The target is an RNA-binding protein from Thermoprotei, or possibly one domain of it. The binder, an antibody Fv, meets it at a site made of helices and neighbouring loops.

Target sequence: MLSGRDDMRKRSFFQEDIYTVRIGKSGLSQGVIKELDKALDVHGIVKVKMLRSFRETAELDRHTLAKNIAEKLGAQLVEVRGFSFVLKRAKKK

Starting binder: VH: EVQLVESGGGLVQPGGSLRLSCAASGFTLSSYYIHWVRQAPGKGLEWVARIDPSKGITRYADSVKGRFTISADTSKNTAYLQMNSLRAEDTAVYYCAKSAPDRLFPGMDVWGQGTLVTVSS VL: DIQMTQSPSSLSASVGDRVTITCRASQDNKYFSLFGLAWYQQKPGKAPKLLIYWADKLESGVPSRFSGSGSGTDFTLTISSLQPEDFATYYCQQSLLYTSTFGQGTKVEIK

In silico complex, binder last:
């Protein structure tokens, strides 16, 4: 039987009301990257949703995209589910 | 040691053909993208072609499409560039280079020493 | 294909100088432009060496005096304090999913 702490560590961040940034027609522009960086500074945790308009650019592997965006932002990739993922970083003011 | 070694360069007449080899050592060829990049004498770098050896997916610069073919033999850990219908503007030092597939648009982190191709009548 | 234009074509500088090289893309590639941009150093008779990937990420083993920045169509390589080993030709590269394009190069020479 898993302990209560272990069970809580497995819960999905996709079920939380987390600040969400959408990647659509603009793609991975500097504006989107700046928005993600600022949101991570303010909120510490951000959900990213890759809209259909972005996902159809050249069949990129979603896990590779998520890992690379996390690395670009200096953030931890916490979870990937479908075409969404969660990033975490220490808050700043 | 991770290395790439090009060979097969030389003098060839316009309209001729040449096959370049890129022998990899210290890593498994099929785990990486392999590129060809050329540099005409006194000029800058020009990307030529890329292959994903694990999937056989190839890409070419417009300047060489239909004339050049990139390929790989994973059993020999070697990539190739077959150059047909050569023109004077194909004269260059040809480099092969590798890039990691786990990065979106990875840079070319290991390069060979280059092999000279001269196309002259 | 996107054309990449570097400025200047050449420059003369002294050891210790701050050097700035720019690279301009002919079109704004809004989808991946920040991720597709890399910088290389090439010394005479040698193959190029990767310095910067994703516009501003330093490749492992590259001195911290090198830095990259940029947005849209305009990208910059900066050497904060030029060293004797930094006299070389520098190239930007824009990679797309299917193709790649280098700038024409910037030669950094001893003043």
């Amino acid at each position: 039987m898993l302990s209560g702490r272990d069970d809580m560590r497995k819960r999905s961040f996709f079920q939380e009301d987390i600040y969400t940034v959408r990647i659509g027609k603009s793609g991975l522009s500097q504006g989107v990257i700046k928005e993600l960086d600022k949101a991570l500074d303010v909120h510490g945790i951000v959900k990213v949703k890759m809209l259909r308009s972005f996902r159809e650019t050249a069949e990129l592997d979603r896990h590779t995209l998520a890992k690379n965006i996390a690395e670009k932002l200096g953030a931890q990739l916490v979870e990937v589910r479908g075409f969404s993922f969660v990033l975490k970083r220490a808050k700043k003011k | 040691e991770v290395q790439l070694v090009e060979s097969g360069g030389g003098l060839v007449q316009p309209g001729g053909s040449l096959r370049l080899s890129c022998a990899a050592s210290g890593f498994t060829l099929s785990s990486y993208y392999i590129h060809w990049v050329r540099q005409a004498p006194g000029k800058g770098l020009e990307w030529v072609a890329r292959i994903d050896p694990s999937k056989g997916i190839t890409r070419y610069a417009d300047s060489v499409k239909g004339r050049f073919t990139i390929s790989a033999d994973t059993s020999k850990n070697t990539a190739y560039l077959q150059m047909n219908s050569l023109r004077a503007e194909d004269t260059a030092v040809y480099y092969c280079a590798k890039s990691a597939p786990d990065r979106l648009f990875p840079g070319m982190d290991v390069w060979g020493q280059g092999t000279l191709v001269t196309v002259s009548s | 294909d996107i054309q990449m234009t570097q400025s200047p074509s050449s420059l003369s500088a002294s050891v210790g100088d701050r050097v700035t090289i720019t690279c301009r893309a002919s079109q704004d590639n809004k989808y991946f432009s920040l991720f597709g941009l890399a910088w290389y150093q090439q010394k005479p008779g040698k193959a190029p060496k990767l310095l910067i990937y994703w516009a501003d990420k330093l490749e492992s083993g590259v001195p911290s005096r090198f830095s990259g920045s940029g947005s849209g169509t305009d990208f910059t390589l900066t050497i904060s304090s030029l060293q004797p080993e930094d006299f070389a030709t520098y190239y930007c590269q824009q990679s797309l999913l299917y193709t790649s394009t280098f700038g024409q190069g910037t030669k950094v020479e001893i003043k």

The site includes the Lys25 to Ser29 loop and a helix bearing Asn68, Glu71 and Lys72. Binder residues are labelled heavy or light and numbered sequentially along each chain; unlabelled numbered residues are the target's. All structures and outcomes come from comparing computer predictions, not from measurements. Each variant is judged against the baseline, the best design so far.

## Variant 1

Q: Light lysine 30 to serine comes with light tyrosine 98 to glutamate. The lysine grazes Ser26 through Ser29; the tyrosine has no steady contact. Might this variant be expected to bind more poorly?

A: No; predicted binding is similar, and the baseline stays. Light Ser30 forms a backbone hydrogen bond with Ser29, while light Phe32 loses some packing. The lysine seems dispensable.

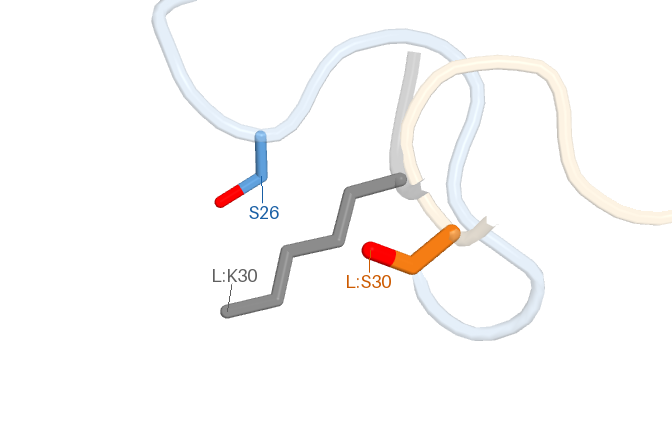
Light lysine 30 to serine near Ser26, with the old side chain gray, the new orange and the target blue. These views use one predicted model apiece and draw its polar contacts as dashes; a bond that most other predictions lack is treated as absent in the text.

## Variant 2

Q: The swaps are heavy isoleucine 57 to threonine and light tyrosine 31 to arginine. Only the tyrosine makes steady contact, with Lys25, Gly27, Leu28 and Thr57. Is this variant going to bind worse?

A: No, better by prediction, and both swaps enter the baseline. Light Arg31 hydrogen-bonds to the backbones of Lys25, Leu28 and, newly, Ser53. Arginine's several donors may suit exposed carbonyls, though neither swap is tested alone.

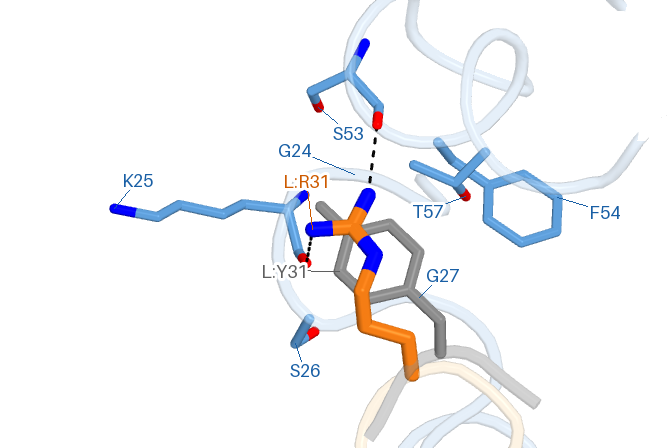
Light tyrosine 31 to arginine near Lys25, Ser53 and Thr57.

## Variant 3

Q: Heavy alanine 100 to aspartate joins light leucine 34 to serine. The alanine has no steady contact; the leucine rests against Lys72. Is this harmful or helpful to the complex?

A: Helpful, as modelled, and both carry forward. Light Ser34 hydrogen-bonds to Lys72, and heavy Asp102 now meets Thr64. A small polar residue may suit this spot, although the aspartate could contribute.

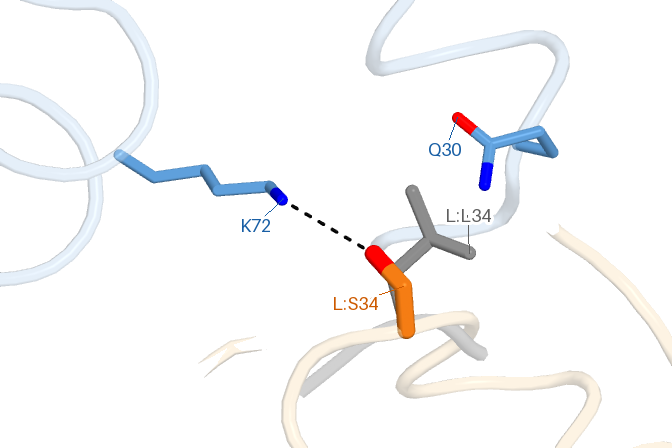
Light leucine 34 to serine near Gln30 and Lys72.

## Variant 4

Q: We swap light lysine 30 to isoleucine, light leucine 37 to phenylalanine and light leucine 96 to glycine. Only the lysine brushes the target, at Ser26, Leu28 and Ser29. Does the binder hold on any differently?

A: Yes, its predicted hold is far weaker. No new residue makes steady contact, and light Phe35 loses Ile33, suggesting an indirect effect on loop shape.

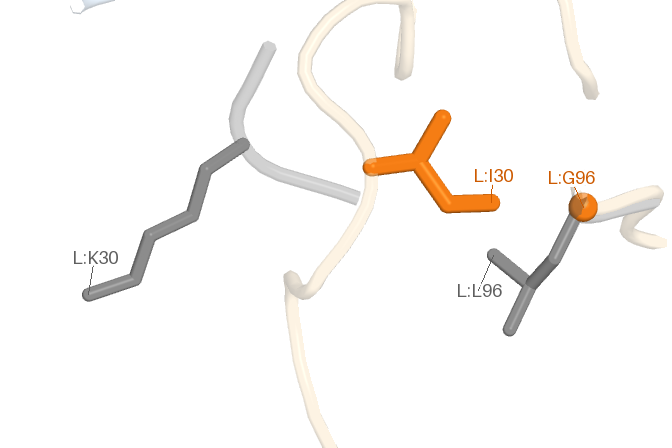
Light lysine 30 to isoleucine and light leucine 96 to glycine, with the old binder laid onto the new pose.

## Variant 5

Q: Heavy lysine 55 to arginine accompanies heavy arginine 103 to threonine and light arginine 31 to phenylalanine. The lysine has no steady partner, heavy Arg103 forms a salt bridge with Glu71, and light Arg31 touches Lys25, Leu28 and Thr57. Tighter or looser binding?

A: Much looser, by prediction. Heavy Thr103 only skims Leu60 and Asn68, while light Phe31 packs broadly but loses the Lys25 hydrogen bond. Added packing probably cannot replace these polar links.

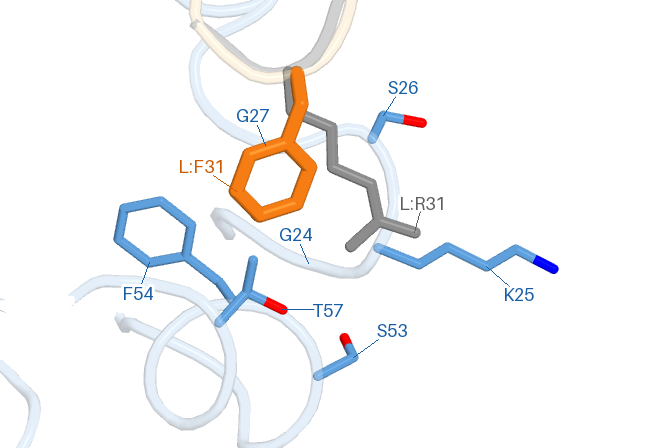
Light arginine 31 to phenylalanine near Lys25, Phe54 and Thr57.

## Variant 6

Q: Heavy phenylalanine 105 to leucine comes with light lysine 30 to isoleucine. The phenylalanine lacks steady contact; the lysine grazes the Ser26 loop. Might poorer binding be expected?

A: Yes, far poorer binding is expected. Neither new residue engages much, and the binder loses packing against Ile33 and Gln30. Either swap might disturb the loops that position other residues.

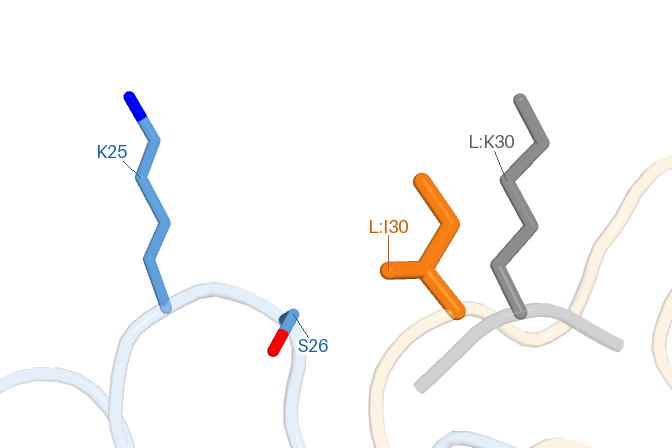
Light lysine 30 to isoleucine near Lys25 and Ser26.

## Variant 7

Q: The swaps are heavy tyrosine 33 to glutamate and light serine 33 to asparagine. The tyrosine brushes Glu59; the serine touches Ser29 and hydrogen-bonds to Gln30. Is this variant going to bind worse?

A: Yes, worse in the model. Light Asn33 keeps both neighbours without the hydrogen bond, and heavy Glu33 finds no steady partner. Repulsion from Glu59 is possible, but the contacts do not settle the cause.

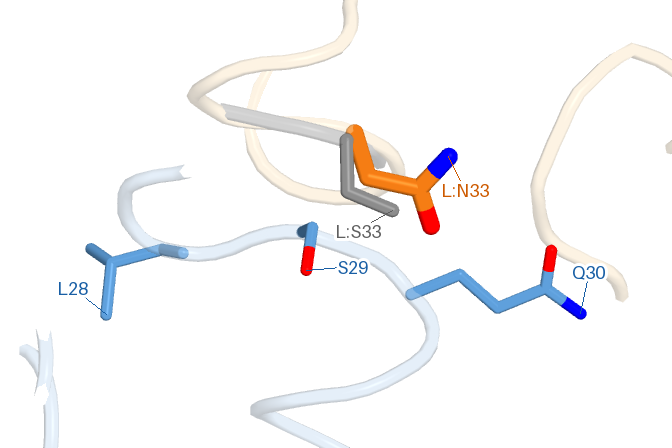
Light serine 33 to asparagine near Ser29 and Gln30.

## Variant 8

Q: Heavy arginine 103 to asparagine joins light serine 33 to tyrosine. The arginine pairs with Glu71; the serine meets Ser29 and Gln30. Is this harmful or helpful?

A: Very harmful, by prediction. The binder cannot be placed reliably, so its new contacts are unknown. Lost charge pairing and added bulk are both plausible causes.

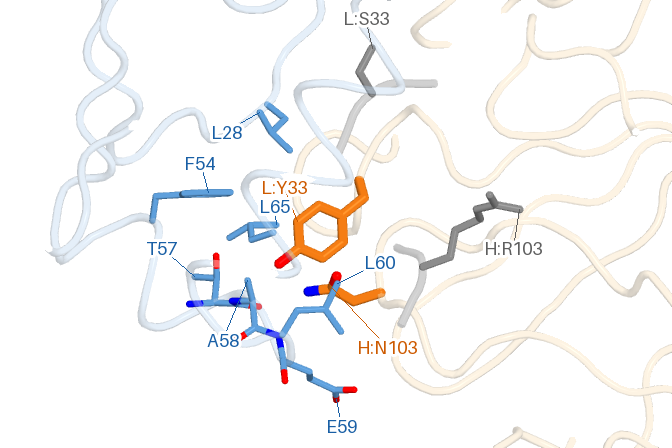
Heavy arginine 103 to asparagine and light serine 33 to tyrosine, laid onto the earlier pose, with Leu28, Phe54 and Leu60.

## Variant 9

Q: We swap light lysine 30 to threonine and light tryptophan 54 to serine. The lysine skims the Ser26 loop; the tryptophan lies across Asn68, Glu71 and Lys72. Does the hold change?

A: Yes, the computed hold is much weaker, with no dependable pose. Serine probably cannot cover the helix as the broad ring does, though the threonine may also matter.

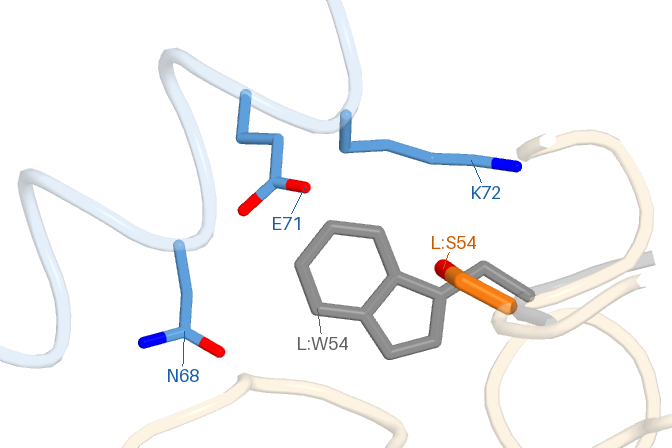
Light tryptophan 54 to serine, laid onto the earlier pose, near Asn68, Glu71 and Lys72.

## Variant 10

Q: Heavy glycine 107 to tyrosine accompanies light serine 33 to histidine and light glutamate 59 to glutamine. Only the serine has steady partners, Ser29 and Gln30. Tighter or looser binding?

A: Tighter, as predicted, and all three enter the baseline. None makes steady contact, but heavy Leu104 gains Leu28, and light Ser34 moves its hydrogen bond from Lys72 to the Leu28 backbone, which light Arg31 releases. The benefit seems indirect and cannot be assigned to one swap.

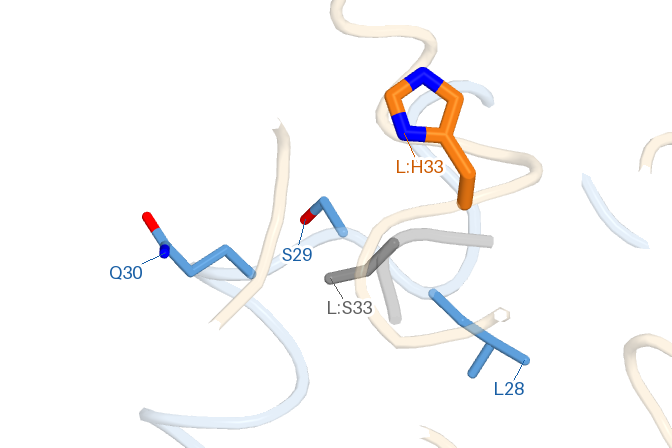
Light serine 33 to histidine near Leu28, Ser29 and Gln30.

## Variant 11

Q: Heavy arginine 103 to threonine comes with light leucine 97 to asparagine. The arginine bridges to Glu71; the leucine leans on Glu59. Might this variant be expected to bind more poorly?

A: Yes, much poorer binding is expected. Heavy Thr103 merely grazes Leu60 and Asn68, and light Asn97 has no steady partner. The missing salt bridge is again a likely cause, possibly alongside lost packing.

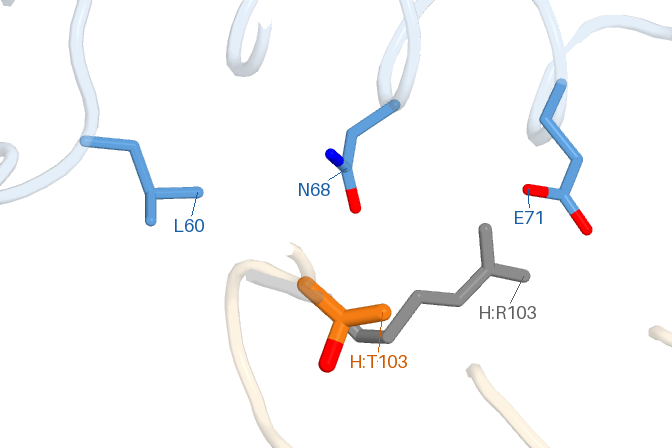
Heavy arginine 103 to threonine near Leu60, Asn68 and Glu71.

## Variant 12

Q: The swaps are heavy tyrosine 32 to serine and heavy aspartate 102 to asparagine. Only the aspartate engages, touching Thr64 and hydrogen-bonding through its backbone to Asn68. Is binding going to be worse?

A: No, predicted binding is about equal, so the baseline stands. Heavy Asn102 loses Thr64 but keeps the backbone bond, suggesting that the charge matters little.

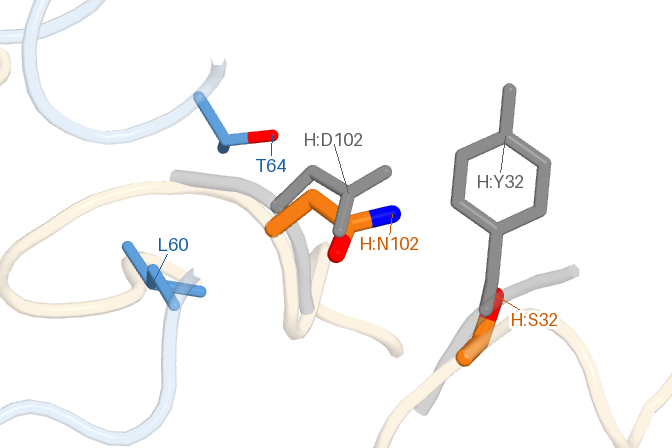
Heavy aspartate 102 to asparagine and heavy tyrosine 32 to serine, with Leu60 and Thr64.

## Variant 13

Q: Heavy tyrosine 33 to phenylalanine joins light tyrosine 53 to lysine. The heavy tyrosine now lacks steady contact; the light one, in the framework, hydrogen-bonds to Glu71. Is this harmful or helpful?

A: Strongly harmful in the prediction, which yields no trustworthy pose. Lysine could in principle pair with Glu71, so the tyrosine's shape may matter more than charge, though the swaps are not separated.

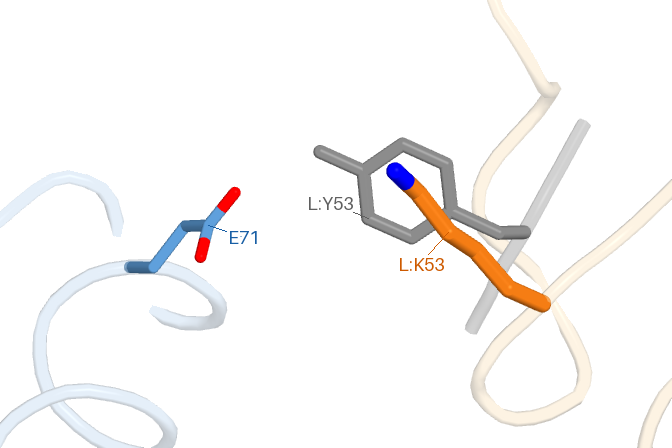
Light tyrosine 53 to lysine near Glu71.

## Variant 14

Q: We swap heavy leucine 104 to tyrosine, light phenylalanine 35 to tyrosine and light aspartate 56 to glutamate. The leucine touches Leu28, Leu60 and Asn68; the phenylalanine meets Leu28, Ile33 and Lys72; the aspartate pairs with Lys72. Does the binder hold on differently?

A: Yes, its modelled hold is far weaker, and its placement is uncertain. The tyrosines may push bulk and hydroxyl groups into a hydrophobic patch.

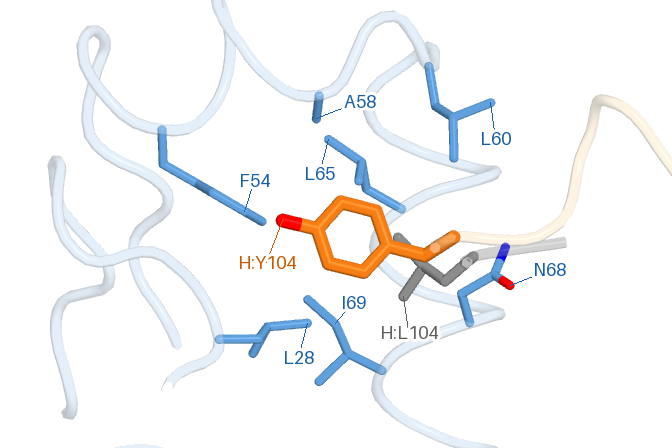
Heavy leucine 104 to tyrosine near Leu28, Leu60 and Leu65.

## Variant 15

Q: Light arginine 31 to phenylalanine accompanies light serine 34 to leucine and light leucine 96 to glycine. The arginine touches Ser26 and Thr57, the serine meets Leu28 and Ser29, and light Leu96 has no steady partner. Tighter or looser?

A: Looser, by prediction. Light Phe31 lies against Lys25, Phe54 and Thr57, while light Leu34 touches Gln30 and gives up the hydrogen bond to Leu28. This edge may favor polar side chains, though the glycine could also cost.

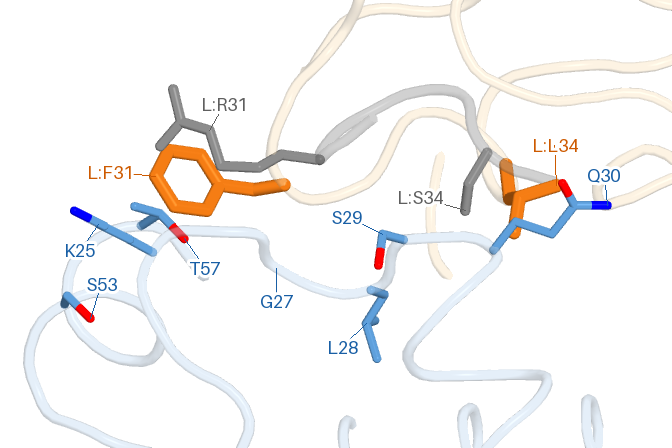
Light arginine 31 to phenylalanine and light serine 34 to leucine near Lys25, Leu28 and Gln30.

## Variant 16

Q: The swaps are heavy aspartate 102 to glycine, light tryptophan 54 to phenylalanine and light leucine 97 to glutamine. The aspartate meets Thr64 and Asn68; the tryptophan covers Asn68, Glu71 and Lys72; the leucine touches Glu59. Might poorer binding be expected?

A: Yes, poorer binding is expected. Light Phe54 keeps the tryptophan's partners, heavy Gly102 keeps only the backbone bond, and light Gln97 just brushes Glu59 and Leu60. A smaller ring, a floppier loop or thinner packing could each contribute.

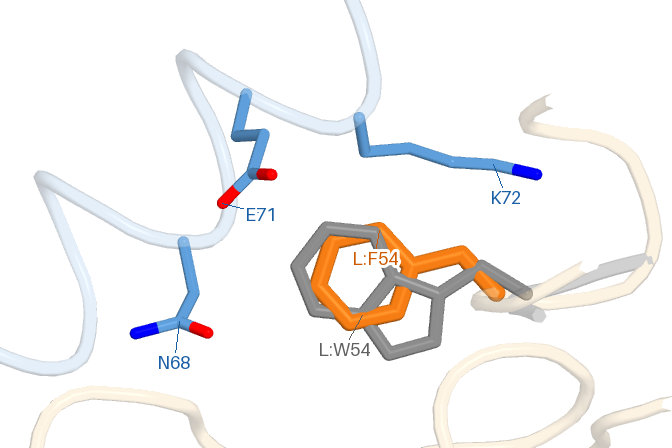
Light tryptophan 54 to phenylalanine near Asn68, Glu71 and Lys72.

## Variant 17

Q: Heavy leucine 104 to phenylalanine joins light phenylalanine 35 to tryptophan and light aspartate 56 to glutamate. The first two positions share Leu28, and the aspartate pairs with Lys72. Is this variant going to bind worse?

A: Yes, far worse by prediction. Heavy Phe104 adds Leu65, light Trp35 adds Asn68 and Ile69, and light Glu56 keeps the salt bridge, but light Ser34 loses its bond to Leu28. The contacts do not readily explain so large a drop; crowding is one possibility.

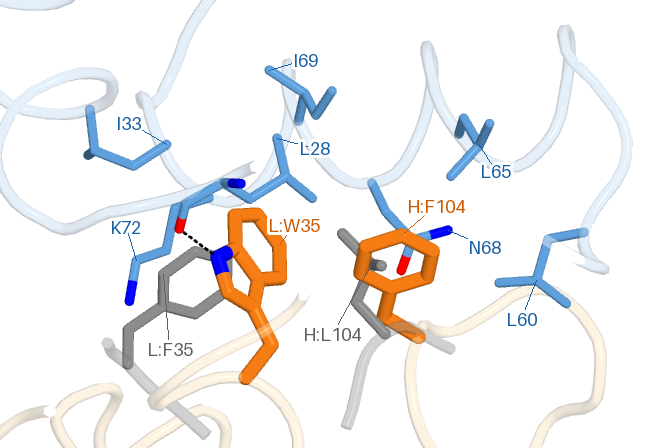
Heavy leucine 104 to phenylalanine and light phenylalanine 35 to tryptophan near Leu28, Ile33 and Leu65.

## What the target favors

The best design is variant 10, which also carries the swaps of variants 2 and 3. It is predicted to bind far better than the start.

Final binder: VH: EVQLVESGGGLVQPGGSLRLSCAASGFTLSSYYIHWVRQAPGKGLEWVARIDPSKGTTRYADSVKGRFTISADTSKNTAYLQMNSLRAEDTAVYYCAKSDPDRLFPYMDVWGQGTLVTVSS VL: DIQMTQSPSSLSASVGDRVTITCRASQDNKRFHSFGLAWYQQKPGKAPKLLIYWADKLQSGVPSRFSGSGSGTDFTLTISSLQPEDFATYYCQQSLLYTSTFGQGTKVEIK

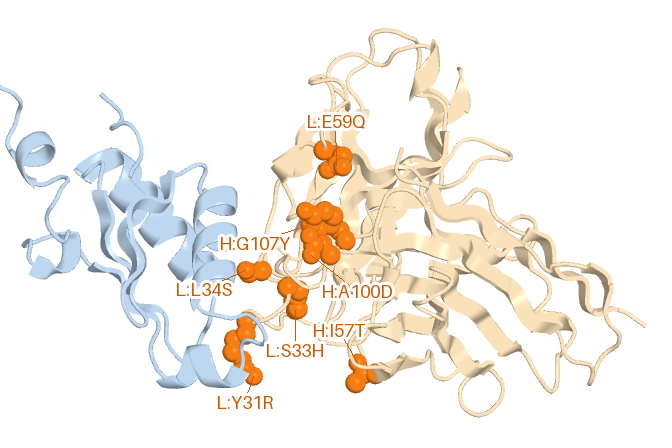
The whole final complex, with the target pale blue, the binder pale orange and side chains that differ from the start as orange spheres.

Along the target's helix, the predictions favor matched charges and aromatic cover. Heavy Arg103 and light Tyr53 engage Glu71, light Asp56 pairs with Lys72, light Lys57 bonds to the helix backbone, and light Trp54 lies across its surface. Heavy position 102 bonds to Asn68 through its backbone and accepts aspartate or asparagine.

Around Leu28, the predictions favor hydrophobic side chains the size of heavy Leu104 and light Phe35. Beside the target's loop, they favor polar ones: arginine at light 31 and serine at light 34.

They disfavor enlarging that hydrophobic pair, removing the charge at heavy 103, shrinking light Trp54, and placing lysine at light 53, phenylalanine at light 31, or isoleucine or threonine at light 30. Because every variant combines swaps, each preference is an inference, best supported where it recurs with different partners.